# Side-chain choices for a minibinder against NADH dehydrogenase subunit B7

A loop tyrosine sat at the centre of this site, with a tryptophan a little further along the loop and helical residues alongside. The target was eukaryotic NADH dehydrogenase [ubiquinone] 1 beta subcomplex subunit 7, and the designs were variants of an 81-residue minibinder. All structures and outcomes here were predicted rather than measured, so real binding may differ.

Target sequence: MAAEGTSKPMIATREEMVEAKVPLAYRDQCAHLLIPLNKCRQAEKYLPWKCEDERHTYEKCEYELVMERMLQMQKLKQSNKQPQQQIPLIPKTANA

Starting binder: MKLILKNKKGEEEEREMSEDVRDYAIALMVISAQKSLEEAIEKYKLIAKDLKQFAKMNPEDIAELLFNLLKNGEMKFRIVN

The two are predicted to dock like this:
Amino acid sequence: MAAEGTSKPMIATREEMVEAKVPLAYRDQCAHLLIPLNKCRQAEKYLPWKCEDERHTYEKCEYELVMERMLQMQKLKQSNKQPQQQIPLIPKTANA
Amino acid sequence: MKLILKNKKGEEEEREMSEDVRDYAIALMVISAQKSLEEAIEKYKLIAKDLKQFAKMNPEDIAELLFNLLKNGEMKFRIVN
Repeated sequence: MAAEGTSKPMIATREEMVEAKVPLAYRDQCAHLLIPLNKCRQAEKYLPWKCEDERHTYEKCEYELVMERMLQMQKLKQSNKQPQQQIPLIPKTANA
Repeated sequence: MKLILKNKKGEEEEREMSEDVRDYAIALMVISAQKSLEEAIEKYKLIAKDLKQFAKMNPEDIAELLFNLLKNGEMKFRIVN
């Protein structure tokens, strides 16, 4: 659950993510925790039972981010009543 | 089902197949089947996104480390029931 209910800022800089080879798809608000996790796992030969604390911290951040996005998506759907299907507003003359 | 790892001294370590251990075993199976590092990287990249714990990492670094460990004999593995 989110602690304060506000959107999390990007903490990792672009330079940090490039240097750590963070894939573009995972350059999100939790990337600052992914970098030390990946560094630990590389040092531990990627053994799945290693780096448990780093993994838990990262996964908690990602869970909270996903939950925040789902709540924001819910709010957008409730407030989004735009008539986006009105693209042609000029009626054509029948039998023209 | 269990993953068994063996180091250079012949010492063995067993792990039950959790989701994370299964993903590691899959990575080992794919990488060990390849004859060159280039092939190991290529084949591993095809599956990397499907392996939950590894999808957020650079797949070339993973394939390189594991391939070298397997090729130089620092790690051997087998899967048993």

That tyrosine, the target's Y46, was surrounded by the binder's Y24, F54, M57, I62 and L65. The target's W49 lay against the binder's L5, E13, R15 and V21. Each trial made one swap in the best design so far, called the reference, and was compared with it.

## Helix 1 and strand 2, around the target's W49

With V21I, in the binder's helix 1, predicted binding held steady. Valine rested against the target's W49, and isoleucine kept that contact while also reaching P48. The extra methyl group apparently added little, so valine stayed.

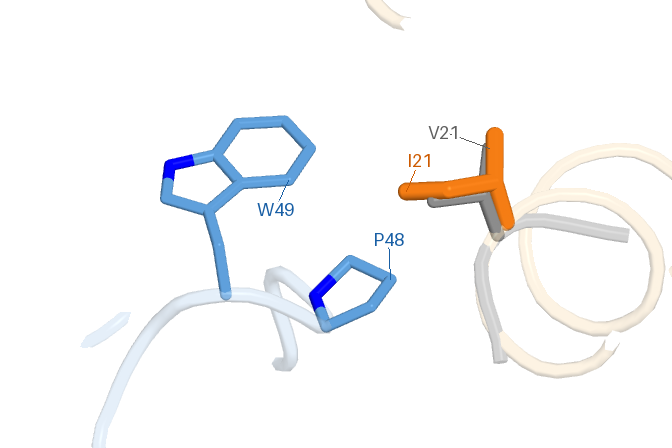
V21I beside the target's P48 and W49, with the old side chain in gray, the new one in orange and target residues in blue. Only one of the repeated predictions is pictured each time, with dashes for its possible hydrogen bonds; the text follows the consensus of the predictions, so the two can differ.

The predicted effect of V21K was much weaker binding. The binder no longer had a reliable placement, so there were no new contacts to interpret. Since valine and isoleucine both suited this spot beside the target's W49, it probably needed a nonpolar side chain and tolerated a charge poorly.

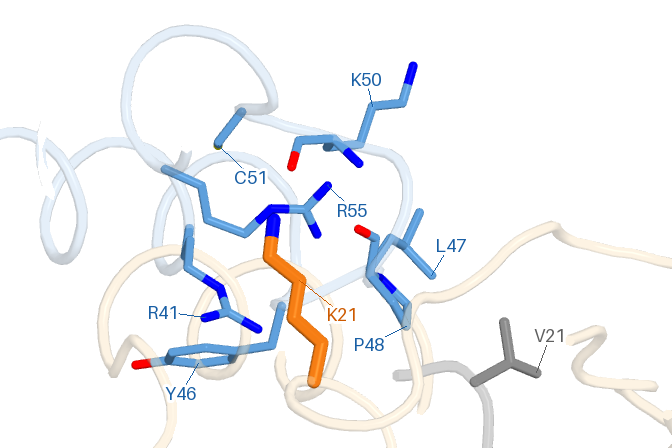
V21K laid onto the reference pose, near target residues including Y46, L47 and P48.

Following Y24Q, also in helix 1, the binder was predicted to hold the target far less tightly. The tyrosine had hydrogen-bonded to the backbone of the target's K45 and lain across Y46, L47 and P48. With glutamine, the pose became uncertain. An amide can form hydrogen bonds, but it presumably could not replace the ring's reach and broad packing surface.

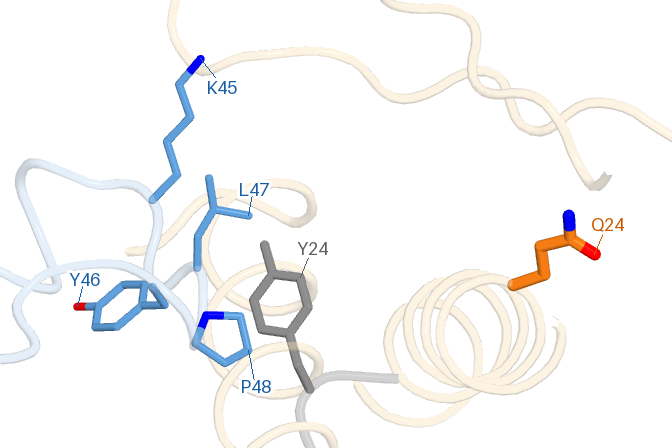
Y24Q laid onto the reference pose, with the target's K45, Y46, L47 and P48.

R15F, on the binder's strand 2: modelled binding deteriorated versus the reference. Arginine and phenylalanine both lay against the target's W49, so the contacts did not explain the loss. The starting design remained the reference.

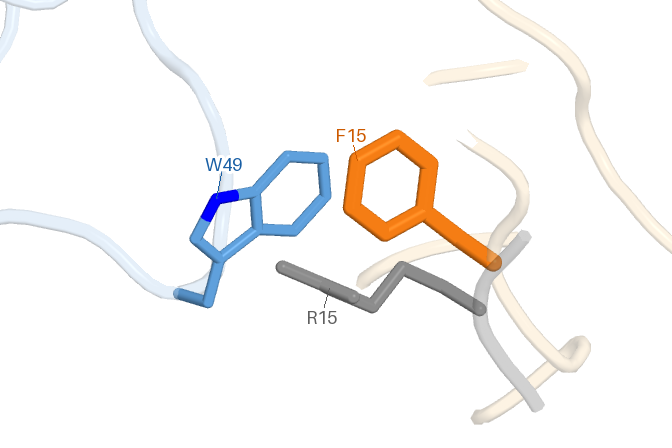
R15F next to the target's W49.

## The binder's loop and helix 3

With A55R, in the loop before helix 3, predicted binding improved. Alanine only grazed the target's Y26, while arginine brushed both P23 and Y26. A longer side chain may have suited this edge of the site, though such light contacts were a thin explanation. A55R was carried forward.

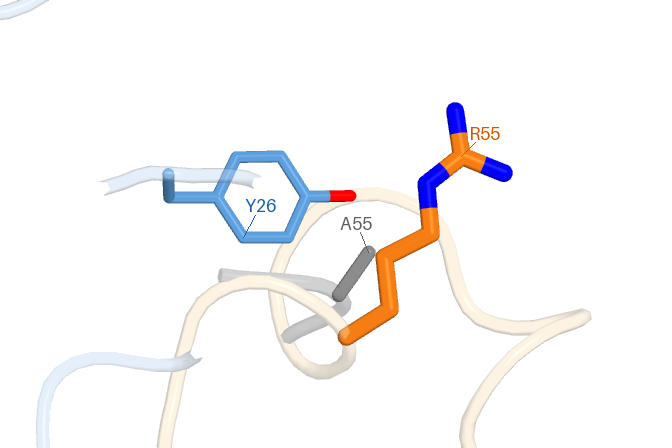
A55R beside the target's Y26.

The expected effect of I62Q, in helix 3, was a large drop in binding. Isoleucine had sat against the target's Y46, and the glutamine variant could not be placed with confidence. A polar amide was probably costly to bury where hydrocarbon had covered the ring.

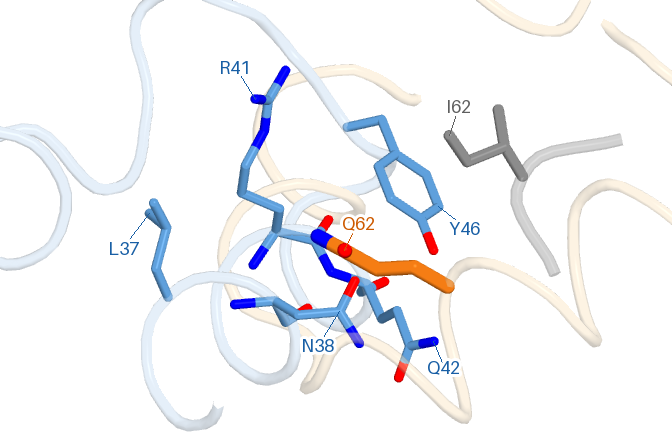
I62Q laid onto the reference pose, with the target's L37, N38, R41, Q42 and Y46.

Following D61Y, one position earlier in that helix, the binder was expected to bind much less tightly. Aspartate had formed a salt bridge with the target's K21, which a neutral tyrosine could not reproduce. No dependable pose emerged, and either the lost charge or the added bulk could have been responsible.

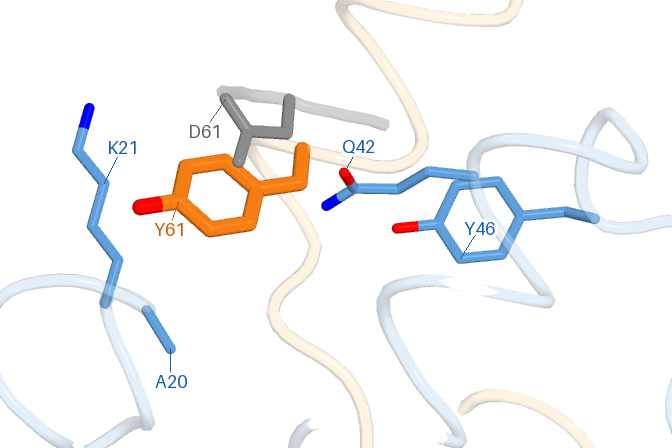
D61Y with the target's A20, K21, Q42 and Y46.

## Strand 2 against the tryptophan

R15V: computed binding held steady versus the reference. Valine touched the target's W49 as arginine had. Elsewhere, the binder's E13 lost its hydrogen bond to W49, while the backbone of its Q53 gained one to the target's R41. This suggested that position 15 did not require a positive charge, but the swap was not kept.

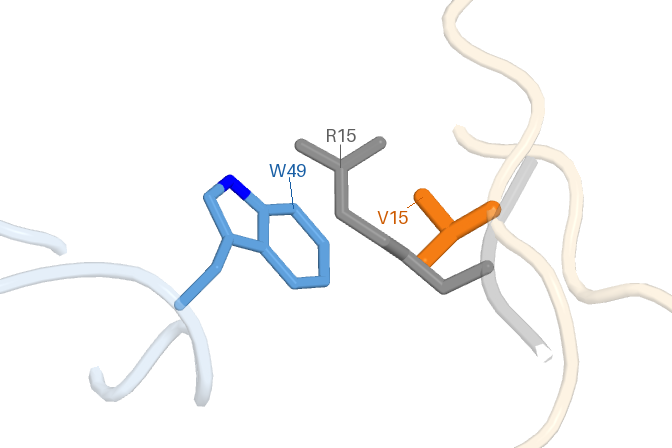
R15V next to the target's W49.

## Helix 3 and the loop, around the target's Y46, K21 and Y26

With L65N, in helix 3, modelled binding improved. Leucine had leaned on the target's Q42, K45 and Y46, whereas asparagine stayed against Y46 and hydrogen-bonded to it. The binder's R55 also settled onto the target's Y26, and its L66 onto Y46. A tyrosine offers a polar hydroxyl as well as a ring, so the small amide may have helped through both the new bond and the closer fit nearby. L65N joined A55R in the reference.

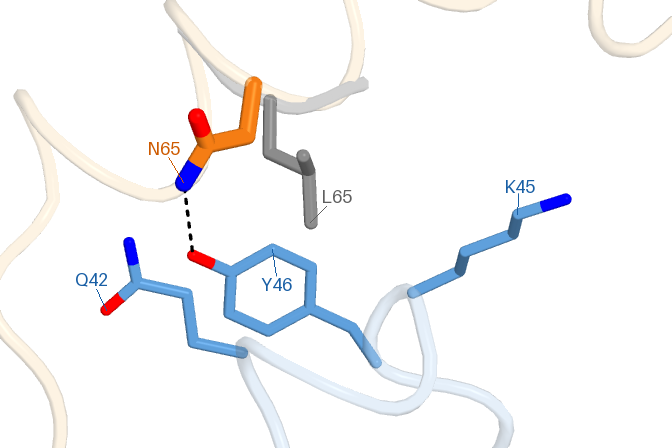
L65N with the target's Q42, K45 and Y46.

The computed effect of D61F was far weaker binding. The swap removed the acid that paired with the target's K21, and the binder's position became uncertain. Phenylalanine fared much as tyrosine had, which argued against the hydroxyl being the problem. Charge and size remained entangled, since both swaps changed both.

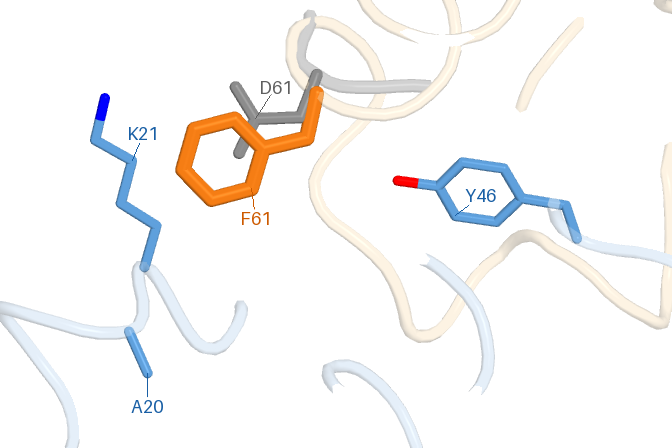
D61F with the target's A20, K21 and Y46.

Following M57W, in the loop, the binder was predicted to bind far less tightly. Methionine had fitted against the target's N38, R41 and Y46. Tryptophan kept N38 and Y46 and even hydrogen-bonded to the latter, but lost R41. Although the binder's F54 gained contact with Y46, its N65 hydrogen bond and the packing of its R55 and L66 disappeared. The rigid indole probably disturbed an arrangement that flexible methionine accommodated.

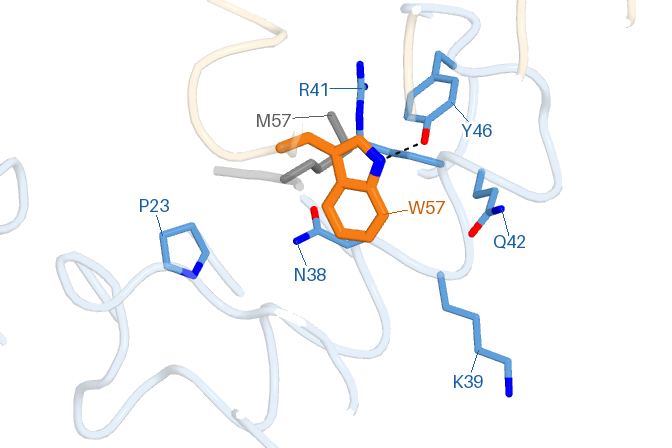
M57W among target residues including N38, R41, Q42 and Y46.

R55M, in the same binder loop: predicted binding deteriorated versus the reference. By this stage the arginine both lay against the target's Y26 and hydrogen-bonded to it, while methionine only skimmed P23 and Y26. New contacts from the binder's Q53 and F54 to the target's P48 and Y46, respectively, did not compensate. Taken with the alanine result, this suggested that arginine's polar tip mattered beyond its length, and arginine stayed.

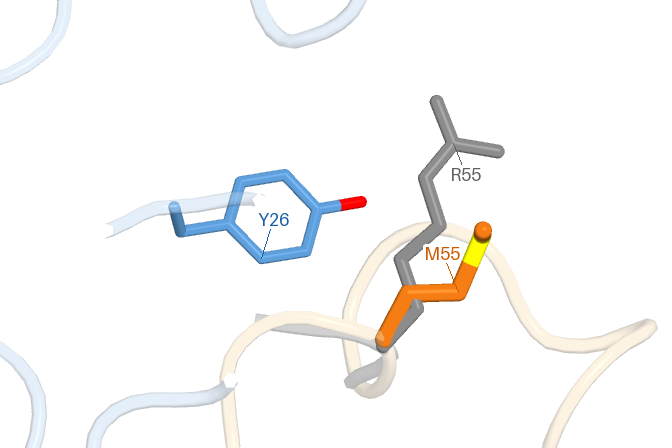
R55M beside the target's Y26.

With I62V, in helix 3, computed binding improved. Valine, like isoleucine, rested on the target's Y46, and the binder's F54 now did too. The binder's Q53 traded its hydrogen bond to the target's R41 for packing there, and gained a hydrogen bond to the backbone of Y46. Trimming a methyl group may have let the loop settle while preserving the nonpolar surface that glutamine lacked. I62V was carried forward.

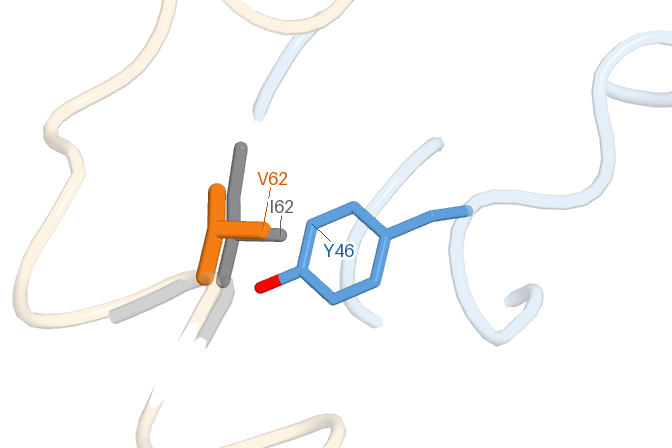
I62V next to the target's Y46.

The expected effect of K56S, in the loop, was to leave binding about the same. Lysine lay along the target's Y26, L34 and Y58, with its backbone hydrogen-bonded to N38. Serine kept all of these except Y58 and added a hydrogen bond to the target's R41, as did the backbone of the binder's Q53. The polar gains plausibly balanced the lost packing, and lysine was retained.

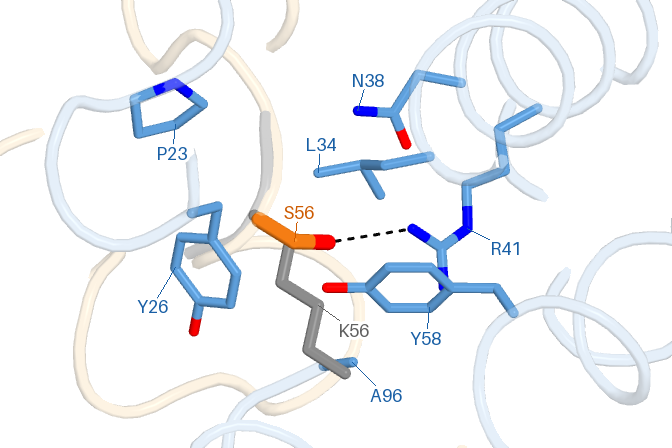
K56S among target residues including Y26, L34, N38, R41 and Y58.

## The edge at the target's P48 and W49

Following R15K, on strand 2, the binder was predicted to bind about as tightly as the reference, which stayed unchanged. Lysine took over arginine's contact with the target's W49. Arginine, valine and lysine were thus all tolerated, hinting that phenylalanine's drawback lay in its rigid, bulky ring.

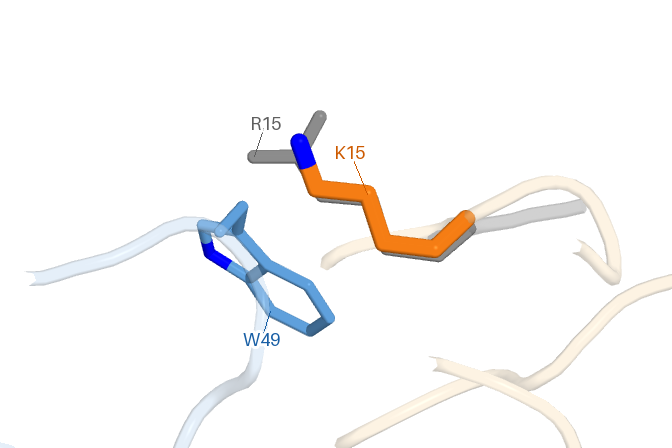
R15K next to the target's W49.

D20L, in helix 1: modelled binding held steady versus the reference. Both side chains touched the target's P48, and the binder's M57 lost contact with the target's N38. The starting design's salt bridge from D20 to the target's R55 was already absent from the reference, which may be why removing the charge cost so little. The swap was not kept.

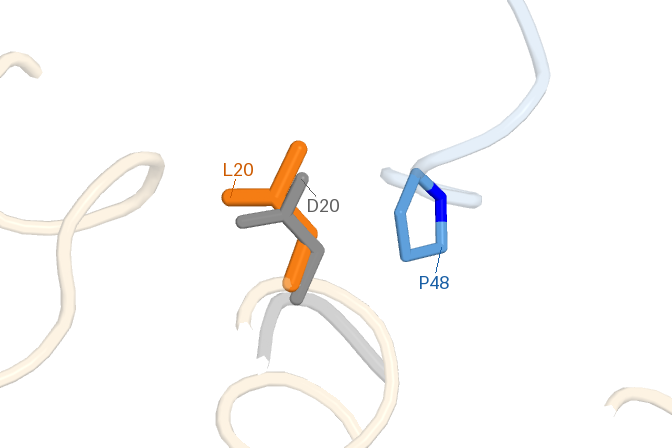
D20L beside the target's P48.

## The whole interface

The best design combined A55R, I62V and L65N. Its predicted binding was far better than the starting design's, and its interface was modelled with confidence.

Final binder: MKLILKNKKGEEEEREMSEDVRDYAIALMVISAQKSLEEAIEKYKLIAKDLKQFRKMNPEDVAENLFNLLKNGEMKFRIVN

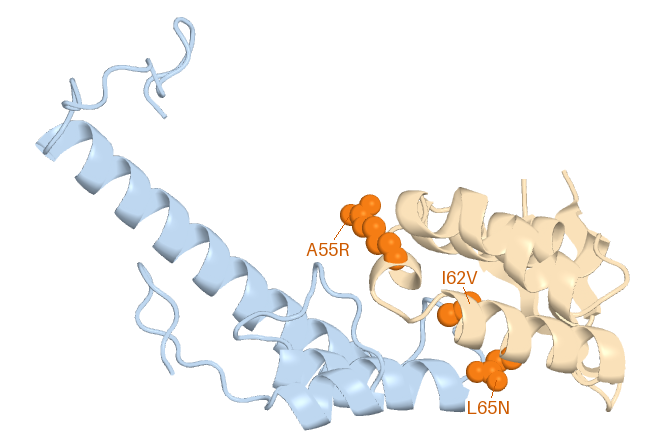
The final complex, with the target in pale blue, the binder in pale orange and the side chains from A55R, I62V and L65N as orange spheres.

Overall, the predictions favored a close fit around the target's Y46. On the binder, that meant an aromatic Y24, a flexible M57, a small nonpolar residue at 62 and a hydrogen-bonding asparagine at 65. Around this core, they favored valine or isoleucine at 21 against the target's W49, aspartate at 61 opposite its K21, and arginine at 55 reaching its Y26.

Binder positions 15, 20 and 56 were more forgiving, at least for the few residues tried. The predictions strongly disfavored lysine at 21, glutamine at 24 or 62, tryptophan at 57 and aromatic rings at 61. They also went against phenylalanine at 15 and methionine at 55.